# Designing a minibinder against bacterial FabZ

This site on FabZ, the 3-hydroxyacyl-[acyl-carrier-protein] dehydratase of bacterial fatty acid synthesis, poses a mixed chemical problem. An exposed strand edge offers backbone hydrogen bonds, while the neighbouring helix and loops mingle oily side chains with charged ones. A binder must cover the oily surface without stranding polar groups away from water. All structures and binding effects here are computed estimates that still await experimental testing.

Target sequence: MRFYLLDRVEEIQLNEWAKGIKCWSLSDDVFAEHFPGFPIVPGVLQIESMAQLMGILIEHSYKLSYPDAGKAYPLLSIVQKAKFREPIIPGDQCIVTAKLTSLDIMRATGTAEMHVEGKLKAQSDLSFTIMDGNQIPHNPFIQQRDEYYMALNVKNSIKNR

Starting 77-residue minibinder: SDIFEELYDYELDFTGKTDEEILKEIEKKIEKLEELVEEAVEKGPDEYTPEEIERIYRLAEFVKQEYYSLFDLYKNQ

Predicted structure:
Amino acid sequence: MRFYLLDRVEEIQLNEWAKGIKCWSLSDDVFAEHFPGFPIVPGVLQIESMAQLMGILIEHSYKLSYPDAGKAYPLLSIVQKAKFREPIIPGDQCIVTAKLTSLDIMRATGTAEMHVEGKLKAQSDLSFTIMDGNQIPHNPFIQQRDEYYMALNVKNSIKNR
Amino acid sequence: SDIFEELYDYELDFTGKTDEEILKEIEKKIEKLEELVEEAVEKGPDEYTPEEIERIYRLAEFVKQEYYSLFDLYKNQ
């Protein structure tokens, strides 16, 4: 459950941007501790949601830009800046956006935002290290991530020119 | 325009800063939060219900914890 910080991927423009959806529920375990009667989504979870969408954008953009490389596994390496403008609460439909700033064989950077009903709620500047799938031993976390992406229907969200 | 909007609107910039500089920045931001809470409490009986005062304290405590959670995320990267 803590690996599912996106509920839907709506659109991907390779090498440019992506859009997705995340909804928190009052039944999510995080709200039991932080604070009873005061359910606000912690900023670190907002960053992880933005990072998952950015990771998807990077992975598919990488395949286009470096077709001879193995499958990319982008890992969040640096949160350079984070801004939280208004609270996100359970029941909000968060529109998550990610914009790719730079991409090379080893690294990517970008910016991401969360909006609810058109209002900006959060922003982050994120940097990723890209691990090549040919260099990673087989492990069950990679398989679990791939199954999650299939449930998000990522491939049907990509817009090609 | 209201105290809740002033308390929640928070940010951190880690770019080009040492851990000590970031922690010092967090301490300054917490001091600002405490000033806002103190100002709200001084006006409280005339502007805020007891329930609103409690929400002000809870929101300020939430944002204080958020600064340290963001610092911990930064440190583990």
């Amino acid at each position: 459950m803590r690996f599912y910080l996106l509920d839907r991927v709506e659109e991907i423009q390779l090498n440019e941007w992506a859009k997705g959806i995340k909804c928190w529920s009052l039944s999510d375990d995080v709200f039991a501790e932080h604070f009873p009667g005061f359910p606000i989504v912690p900023g670190v979870l907002q960053i992880e949601s933005m990072a998952q969408l950015m990771g998807i954008l990077i992975e598919h953009s990488y395949k286009l830009s470096y077709p001879d490389a193995g499958k990319a596994y982008p890992l969040l390496s640096i949160v350079q800046k984070a801004k939280f403008r208004e609270p996100i609460i359970p029941g909000d439909q968060c529109i998550v956006t990610a914009k790719l700033t730079s991409l090379d064989i080893m690294r990517a950077t970008g910016t991401a935002e969360m909006h609810v009903e058109g209002k900006l709620k959060a922003q982050s500047d994120l940097s990723f290290t890209i691990m090549d799938g040919n260099q990673i031993p087989h492990n069950p976390f990679i398989q679990q991530r791939d199954e999650y992406y299939m449930a998000l229907n990522v491939k049907n969200s990509i817009k090609n020119r | 325009s209201d105290i809740f909007e002033e308390l929640y609107d928070y940010e951190l910039d880690f770019t080009g800063k040492t851990d000590e500089e970031i922690l010092k920045e967090i301490e300054k931001k917490i001091e600002k939060l405490e000033e806002l809470v103190e100002e709200a409490v001084e006006k409280g009986p005339d502007e805020y219900t007891p329930e609103e005062i409690e929400r002000i304290y809870r929101l300020a405590e939430f944002v204080k914890q958020e600064y340290y959670s963001l610092f911990d995320l930064y440190k583990n990267q």

The binder pairs a short strand with the target's edge and lays its third helix alongside. This starting design is the first lead, and each mutant is made from, and compared with, the current lead.

Mutant 1. Leu70Tyr enlarges a third-helix residue that rests against target Phe84. The predicted effect is strongly negative. The tyrosine reaches target Val44 and Ile47 but leaves Phe84, and binder Leu73 loses target Ile47 and Val79. The ring may be too bulky to let the helix settle.

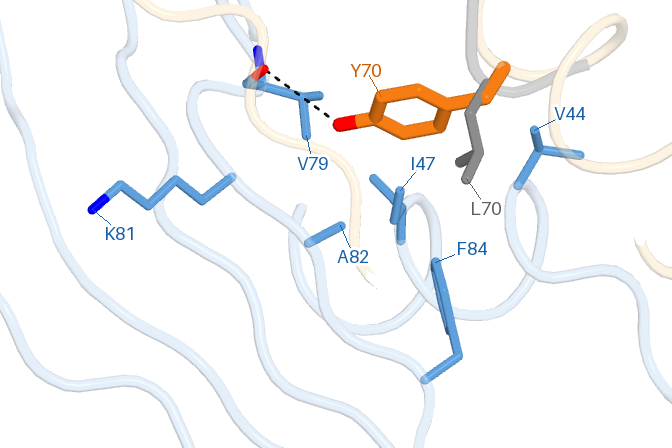
Leu70Tyr near target Val44, Ile47 and Phe84, with the old side chain gray, the new one orange and target residues blue. Each close-up shows one of several predicted models, with close polar atoms joined by dashes; some don't hold up in repeat predictions, and the text doesn't count them.

Mutant 2. Glu61Ala + Glu66Ala + Leu70Ser shortens three side chains on the third helix. Glu61 grazes target Phe35, Glu66 touches target Pro42 and hydrogen-bonds to the Gly43 backbone, and Leu70 meets target Phe84. The predicted effect is negative and large. No reliable bound arrangement emerges, so contacts cannot show which loss matters.

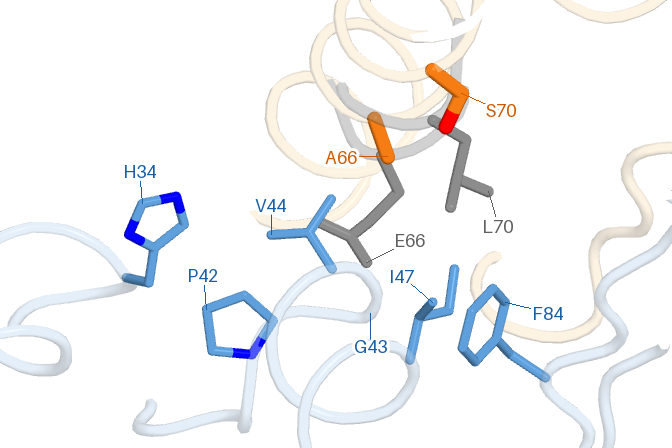
Leu70Ser and Glu66Ala near target Pro42, Gly43 and Phe84.

Mutant 3. Tyr8Asn replaces a first-helix ring that lies along target Phe84, Arg85, Glu86 and Pro87. A strongly negative effect is predicted. Asparagine hydrogen-bonds to the target's Glu86 backbone but abandons Phe84 and Arg85, while binder Glu5 approaches the like-charged Glu86. The new bond seems a poor exchange for broad aromatic contact.

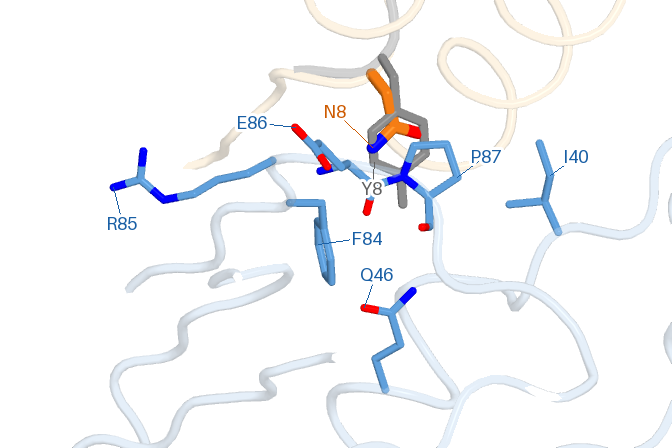
Tyr8Asn beside target Phe84 through Pro87.

Mutant 4. Tyr8Met swaps the same ring, spanning target Phe84 to Pro87, for a flexible nonpolar chain. Here the predicted effect is negative. Methionine touches only target Ile40 and Pro87, suggesting that oiliness alone cannot replace the tyrosine's flat shape.

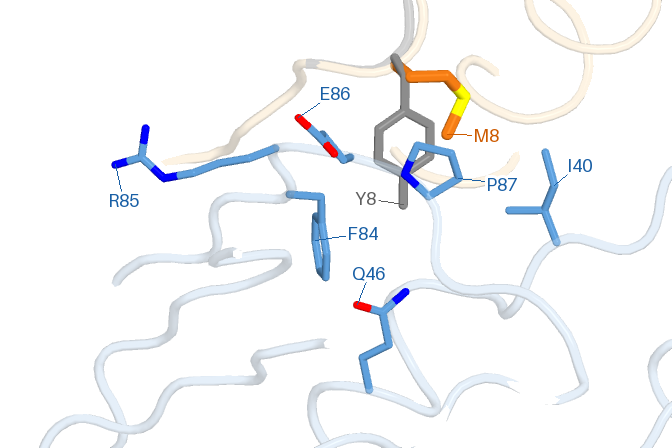
Tyr8Met near target Ile40, Phe84 and Pro87.

Mutant 5. Asp9Glu + Phe14Leu + Gln77Asn alters three loop residues. Asp9 skims target Phe84 and Arg85, Phe14 lies against target Gln80 and pairs with its backbone, and Gln77 hydrogen-bonds to the target backbone at Ile78 and Val79. Together they have a negative predicted effect. Glu9 gains salt bridges to target Lys83 and Arg85, but Leu14 keeps only its backbone bond and Asn77 merely touches target Ser77. The new charge pairs apparently fail to repay those losses.

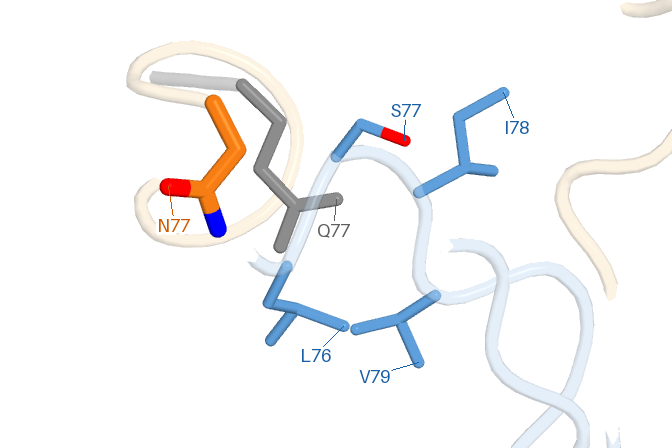
Gln77Asn beside target Ser77, Ile78 and Val79.

Mutant 6. Tyr8Ser + Leu12Val + Glu66Arg changes the ring along target Phe84 to Pro87, a strand residue paired with target Ala82, and the partner of target Gly43. The prediction is strongly negative. The complex cannot be modelled with confidence; losing the ring and reversing the charge are both plausible causes.

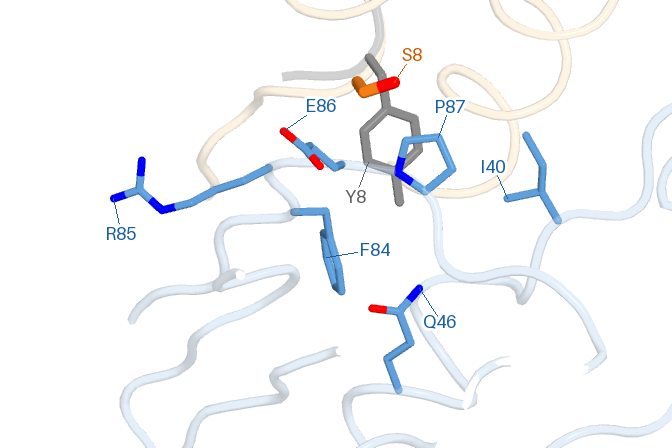
Tyr8Ser beside target Phe84 through Pro87.

Mutant 7. Glu66Leu removes the acidic side chain that sits on target Pro42 and bonds to the Gly43 backbone. This change alone has a large negative predicted effect. Leucine contacts target Phe84 instead, and binder Tyr8 loses target Phe84, Arg85 and Glu86, although new contacts form at target Val79. The glutamate's hydrogen bond probably helps position the binder.

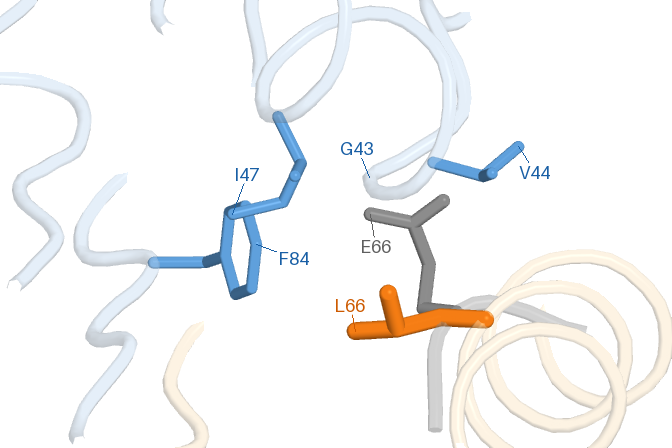
Glu66Leu near target Gly43 and Phe84, with the old binder laid onto the new pose.

Mutant 8. Leu70Ile moves the branch point of the side chain facing target Phe84. The predicted effect is positive, and this mutant becomes the current lead. Isoleucine keeps Phe84 and adds target Val44 and Ile47. Binder Tyr74 gains target Ile47 and a hydrogen bond to Glu48, though binder Leu73 and Gln77 lose some contact. Isoleucine seems to fit this hydrophobic patch without tyrosine's bulk.

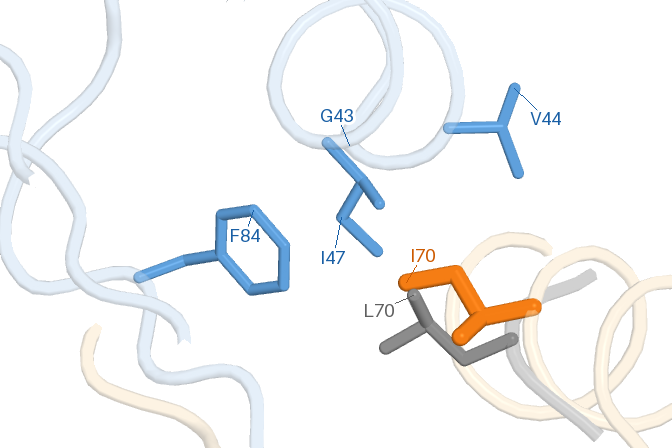
Leu70Ile among target Val44, Ile47 and Phe84.

Mutant 9. Glu11Asp + Pro50Glu + Arg58Gln spans the strand and third helix. Glu11 forms a salt bridge with target Lys83, Pro50 has no lasting contact, and Arg58 touches target Phe38 and bonds to the Pro36 backbone. A negative effect is predicted. Asp11 still touches Lys83 without the bridge, Glu50 stays clear, and Gln58 shifts to target Phe35. Either lost polar link could contribute.

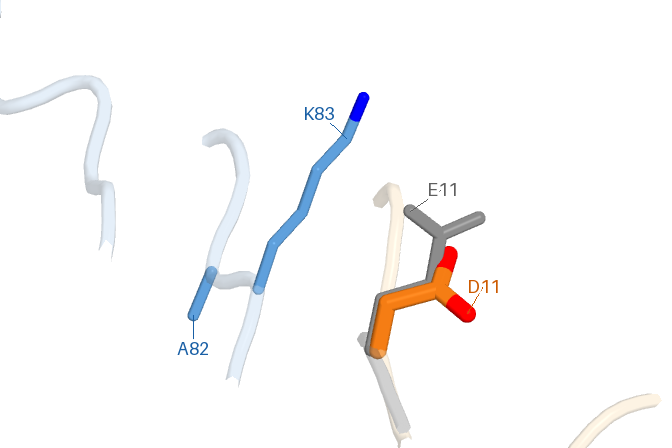
Glu11Asp beside target Ala82 and Lys83.

Mutant 10. Leu73Phe enlarges a third-helix residue that now touches only target Val44. The predicted effect is about neutral, so the current lead stays. The ring additionally reaches target Ile47, Glu48, Leu76 and Val79, but binder Ile70 loses Val44 and binder Tyr74 loses Ile47 and Glu48. Neighbours may be competing for the same surface.

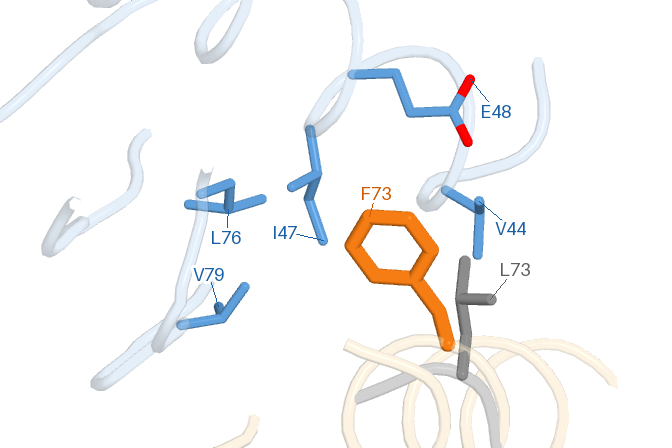
Leu73Phe among target Val44, Ile47, Glu48, Leu76 and Val79.

Mutant 11. Arg55Gln removes a charge from a third-helix residue that just brushes target Phe38. The prediction is essentially unchanged, and the mutation is not kept. Glutamine makes no persistent contact, as might be expected at the rim of an interface.

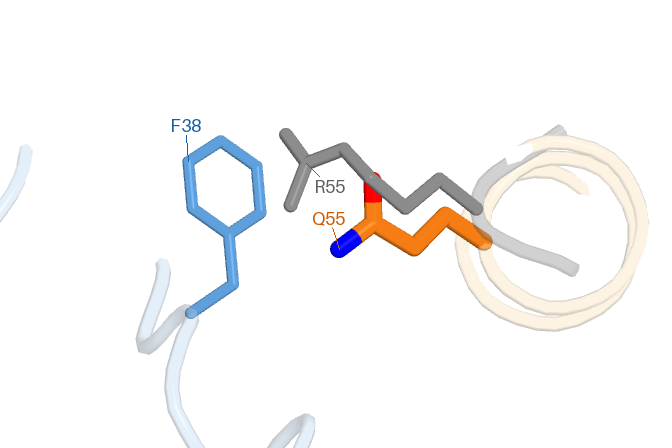
Arg55Gln near target Phe38.

Mutant 12. Glu11Asp + Leu73Phe + Tyr74Asn changes the salt-bridge partner of target Lys83, the leucine on target Val44, and a third-helix tyrosine that covers target Ile47, Leu76 and Val79 while bonding to Glu48. The predicted effect is positive, and all three join Ile70 in the current lead. Asp11 touches Lys83, Phe73 spreads as in mutant 10, and Asn74 hydrogen-bonds to the target's Val79 backbone. Since Leu73Phe alone is neutral, the ring may benefit from a smaller neighbour, though Asp11's share is not isolated.

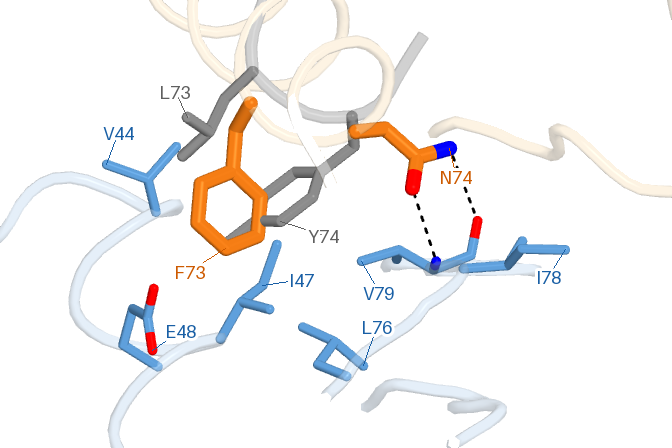
Leu73Phe and Tyr74Asn near target Ile47, Glu48 and Val79.

Mutant 13. Tyr10Val + Glu61Ile + Gln65Leu introduces three aliphatic side chains. Tyr10, on the strand, touches target Phe84 and pairs with its backbone; on the helix, Glu61 has no stable partner and Gln65 meets target Phe35. The combination is predicted to have a negative effect. These positions keep the same contacts, which leaves the decline unexplained.

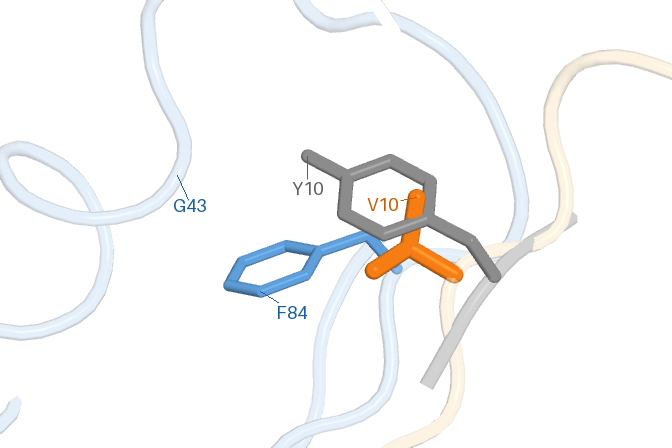
Tyr10Val near target Gly43 and Phe84.

Mutant 14. Thr15Ala + Arg55Lys + Glu66Ile replaces a loop residue hydrogen-bonded to target Gln80, the arginine skimming target Phe38, and the glutamate bonded to target Gly43. The predicted effect is sharply negative. Both hydrogen bonds vanish, while Lys55 settles against Phe38. Ile66 contacts target Gly43, Val44 and Phe84, as binder Ile70 loses Phe84 and binder Phe73 loses Val44. The resemblance to mutant 7 makes position 66 the likeliest cause.

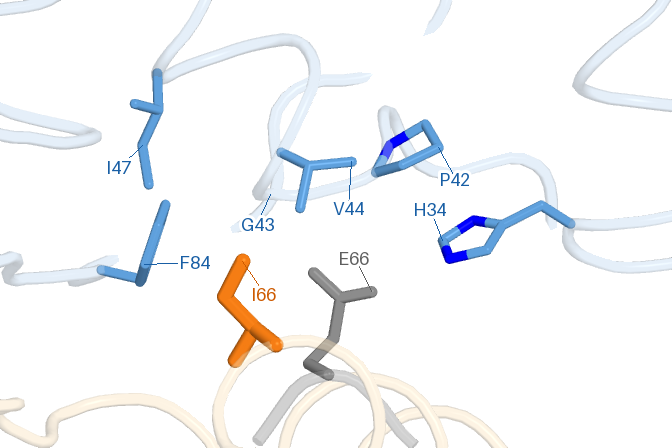
Glu66Ile near target Pro42, Gly43, Val44 and Phe84.

Mutant 15. Tyr8Arg + Phe14Ile + Phe62Met removes the rings lying against target Phe84 to Pro87, against target Gln80, and, from the third helix, against target His34, Phe35 and Ile40. A large negative effect is predicted. Ile14 and Met62 retain their partners, but Arg8 holds only target Glu86 and Pro87, and binder Leu59, Ile70 and Phe73 each lose contact. As in mutants 3 and 4, the missing tyrosine is a likely contributor.

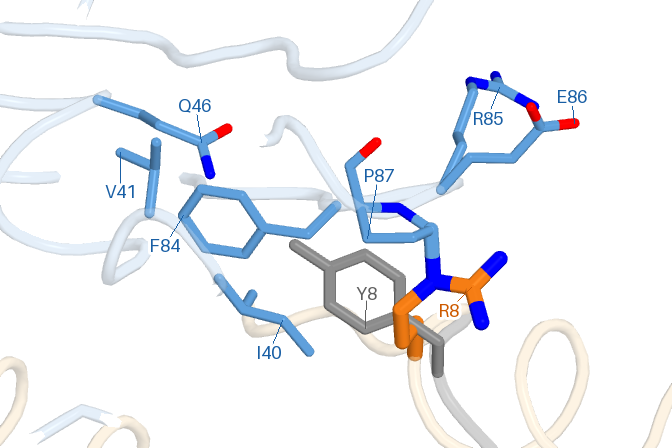
Tyr8Arg beside target Phe84 through Pro87.

Mutant 16. Thr15Ser + Phe73Leu + Asn74Tyr trims the partner of target Gln80 and reverts both the ring on the target's Val44 patch and the asparagine bonded to target Val79. The predicted effect is negative. Ser15 loses its hydrogen bond, Leu73 reaches only Val44, and Tyr74 resumes its earlier contacts. This supports the value of pairing Phe73 with Asn74, although Thr15Ser clouds the comparison.

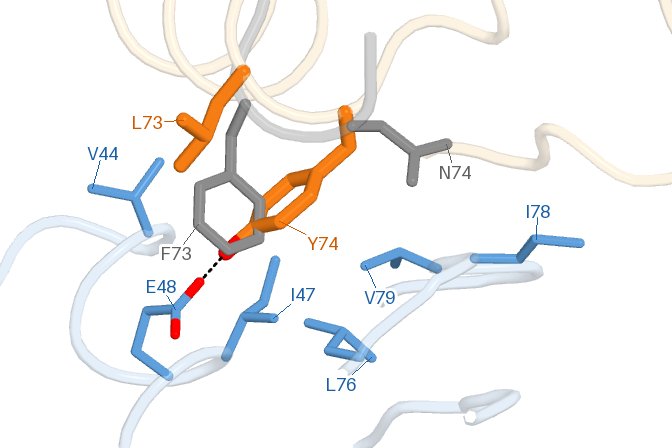
Phe73Leu and Asn74Tyr near target Val44, Glu48 and Val79.

Mutant 17. Leu12Met + Glu61Arg + Phe62Trp alters the strand residue paired with target Ala82, a helix residue without a regular partner, and the ring on target His34, Phe35 and Ile40. The prediction comes out negative. Met12 adds contact with Ala82, Arg61 stays free, and Trp62 hydrogen-bonds to His34 while trading Ile40 for target Pro42. Binder Tyr8 shifts, Phe14 loses some contact and Leu59 leaves target Phe38, so the larger ring may disturb the wider fit.

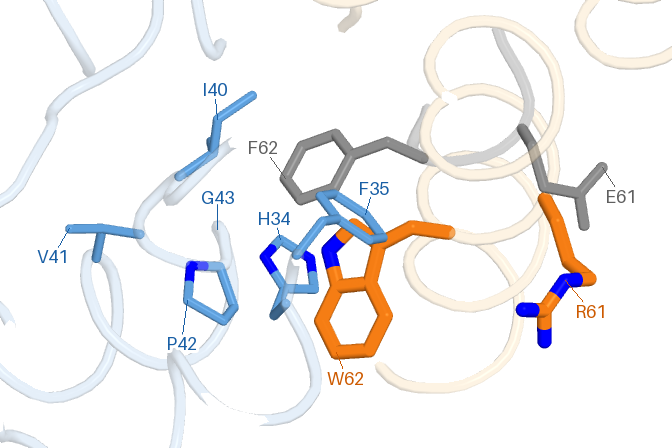
Phe62Trp and Glu61Arg near target His34, Phe35 and Pro42.

The best design overall is mutant 12, carrying Glu11Asp + Leu70Ile + Leu73Phe + Tyr74Asn. It is predicted to improve on the start, and its interface is modelled with confidence.

Final sequence: SDIFEELYDYDLDFTGKTDEEILKEIEKKIEKLEELVEEAVEKGPDEYTPEEIERIYRLAEFVKQEYYSIFDFNKNQ

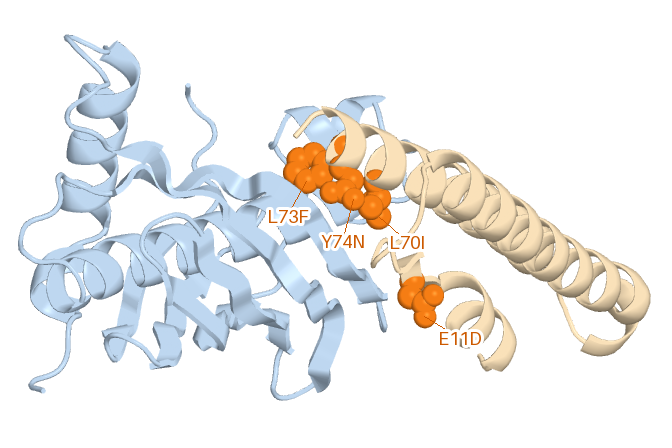
The final complex, with the target pale blue, the binder pale orange and side chains that differ from the start as orange spheres.

The predictions favor a binder whose residues 10, 12 and 14 pair with the target backbone at Phe84, Ala82 and Gln80. Around that pairing, they favor tyrosine at binder position 8 to cover target Phe84 to Pro87, and glutamate at 66 to bond to target Gly43. Along the binder's third helix, the preferred set is a compact, branched isoleucine at 70 and phenylalanine at 73 beside a small, polar asparagine at 74 that reaches the target's Val79 backbone. Binder Arg58 and Phe62 also appear worth keeping against the target loop around Phe35, though that evidence comes only from combined mutations. The predictions argue against losing the ring at 8, making 66 hydrophobic, placing tyrosine at 70, or adding contacts that displace those of neighbouring residues.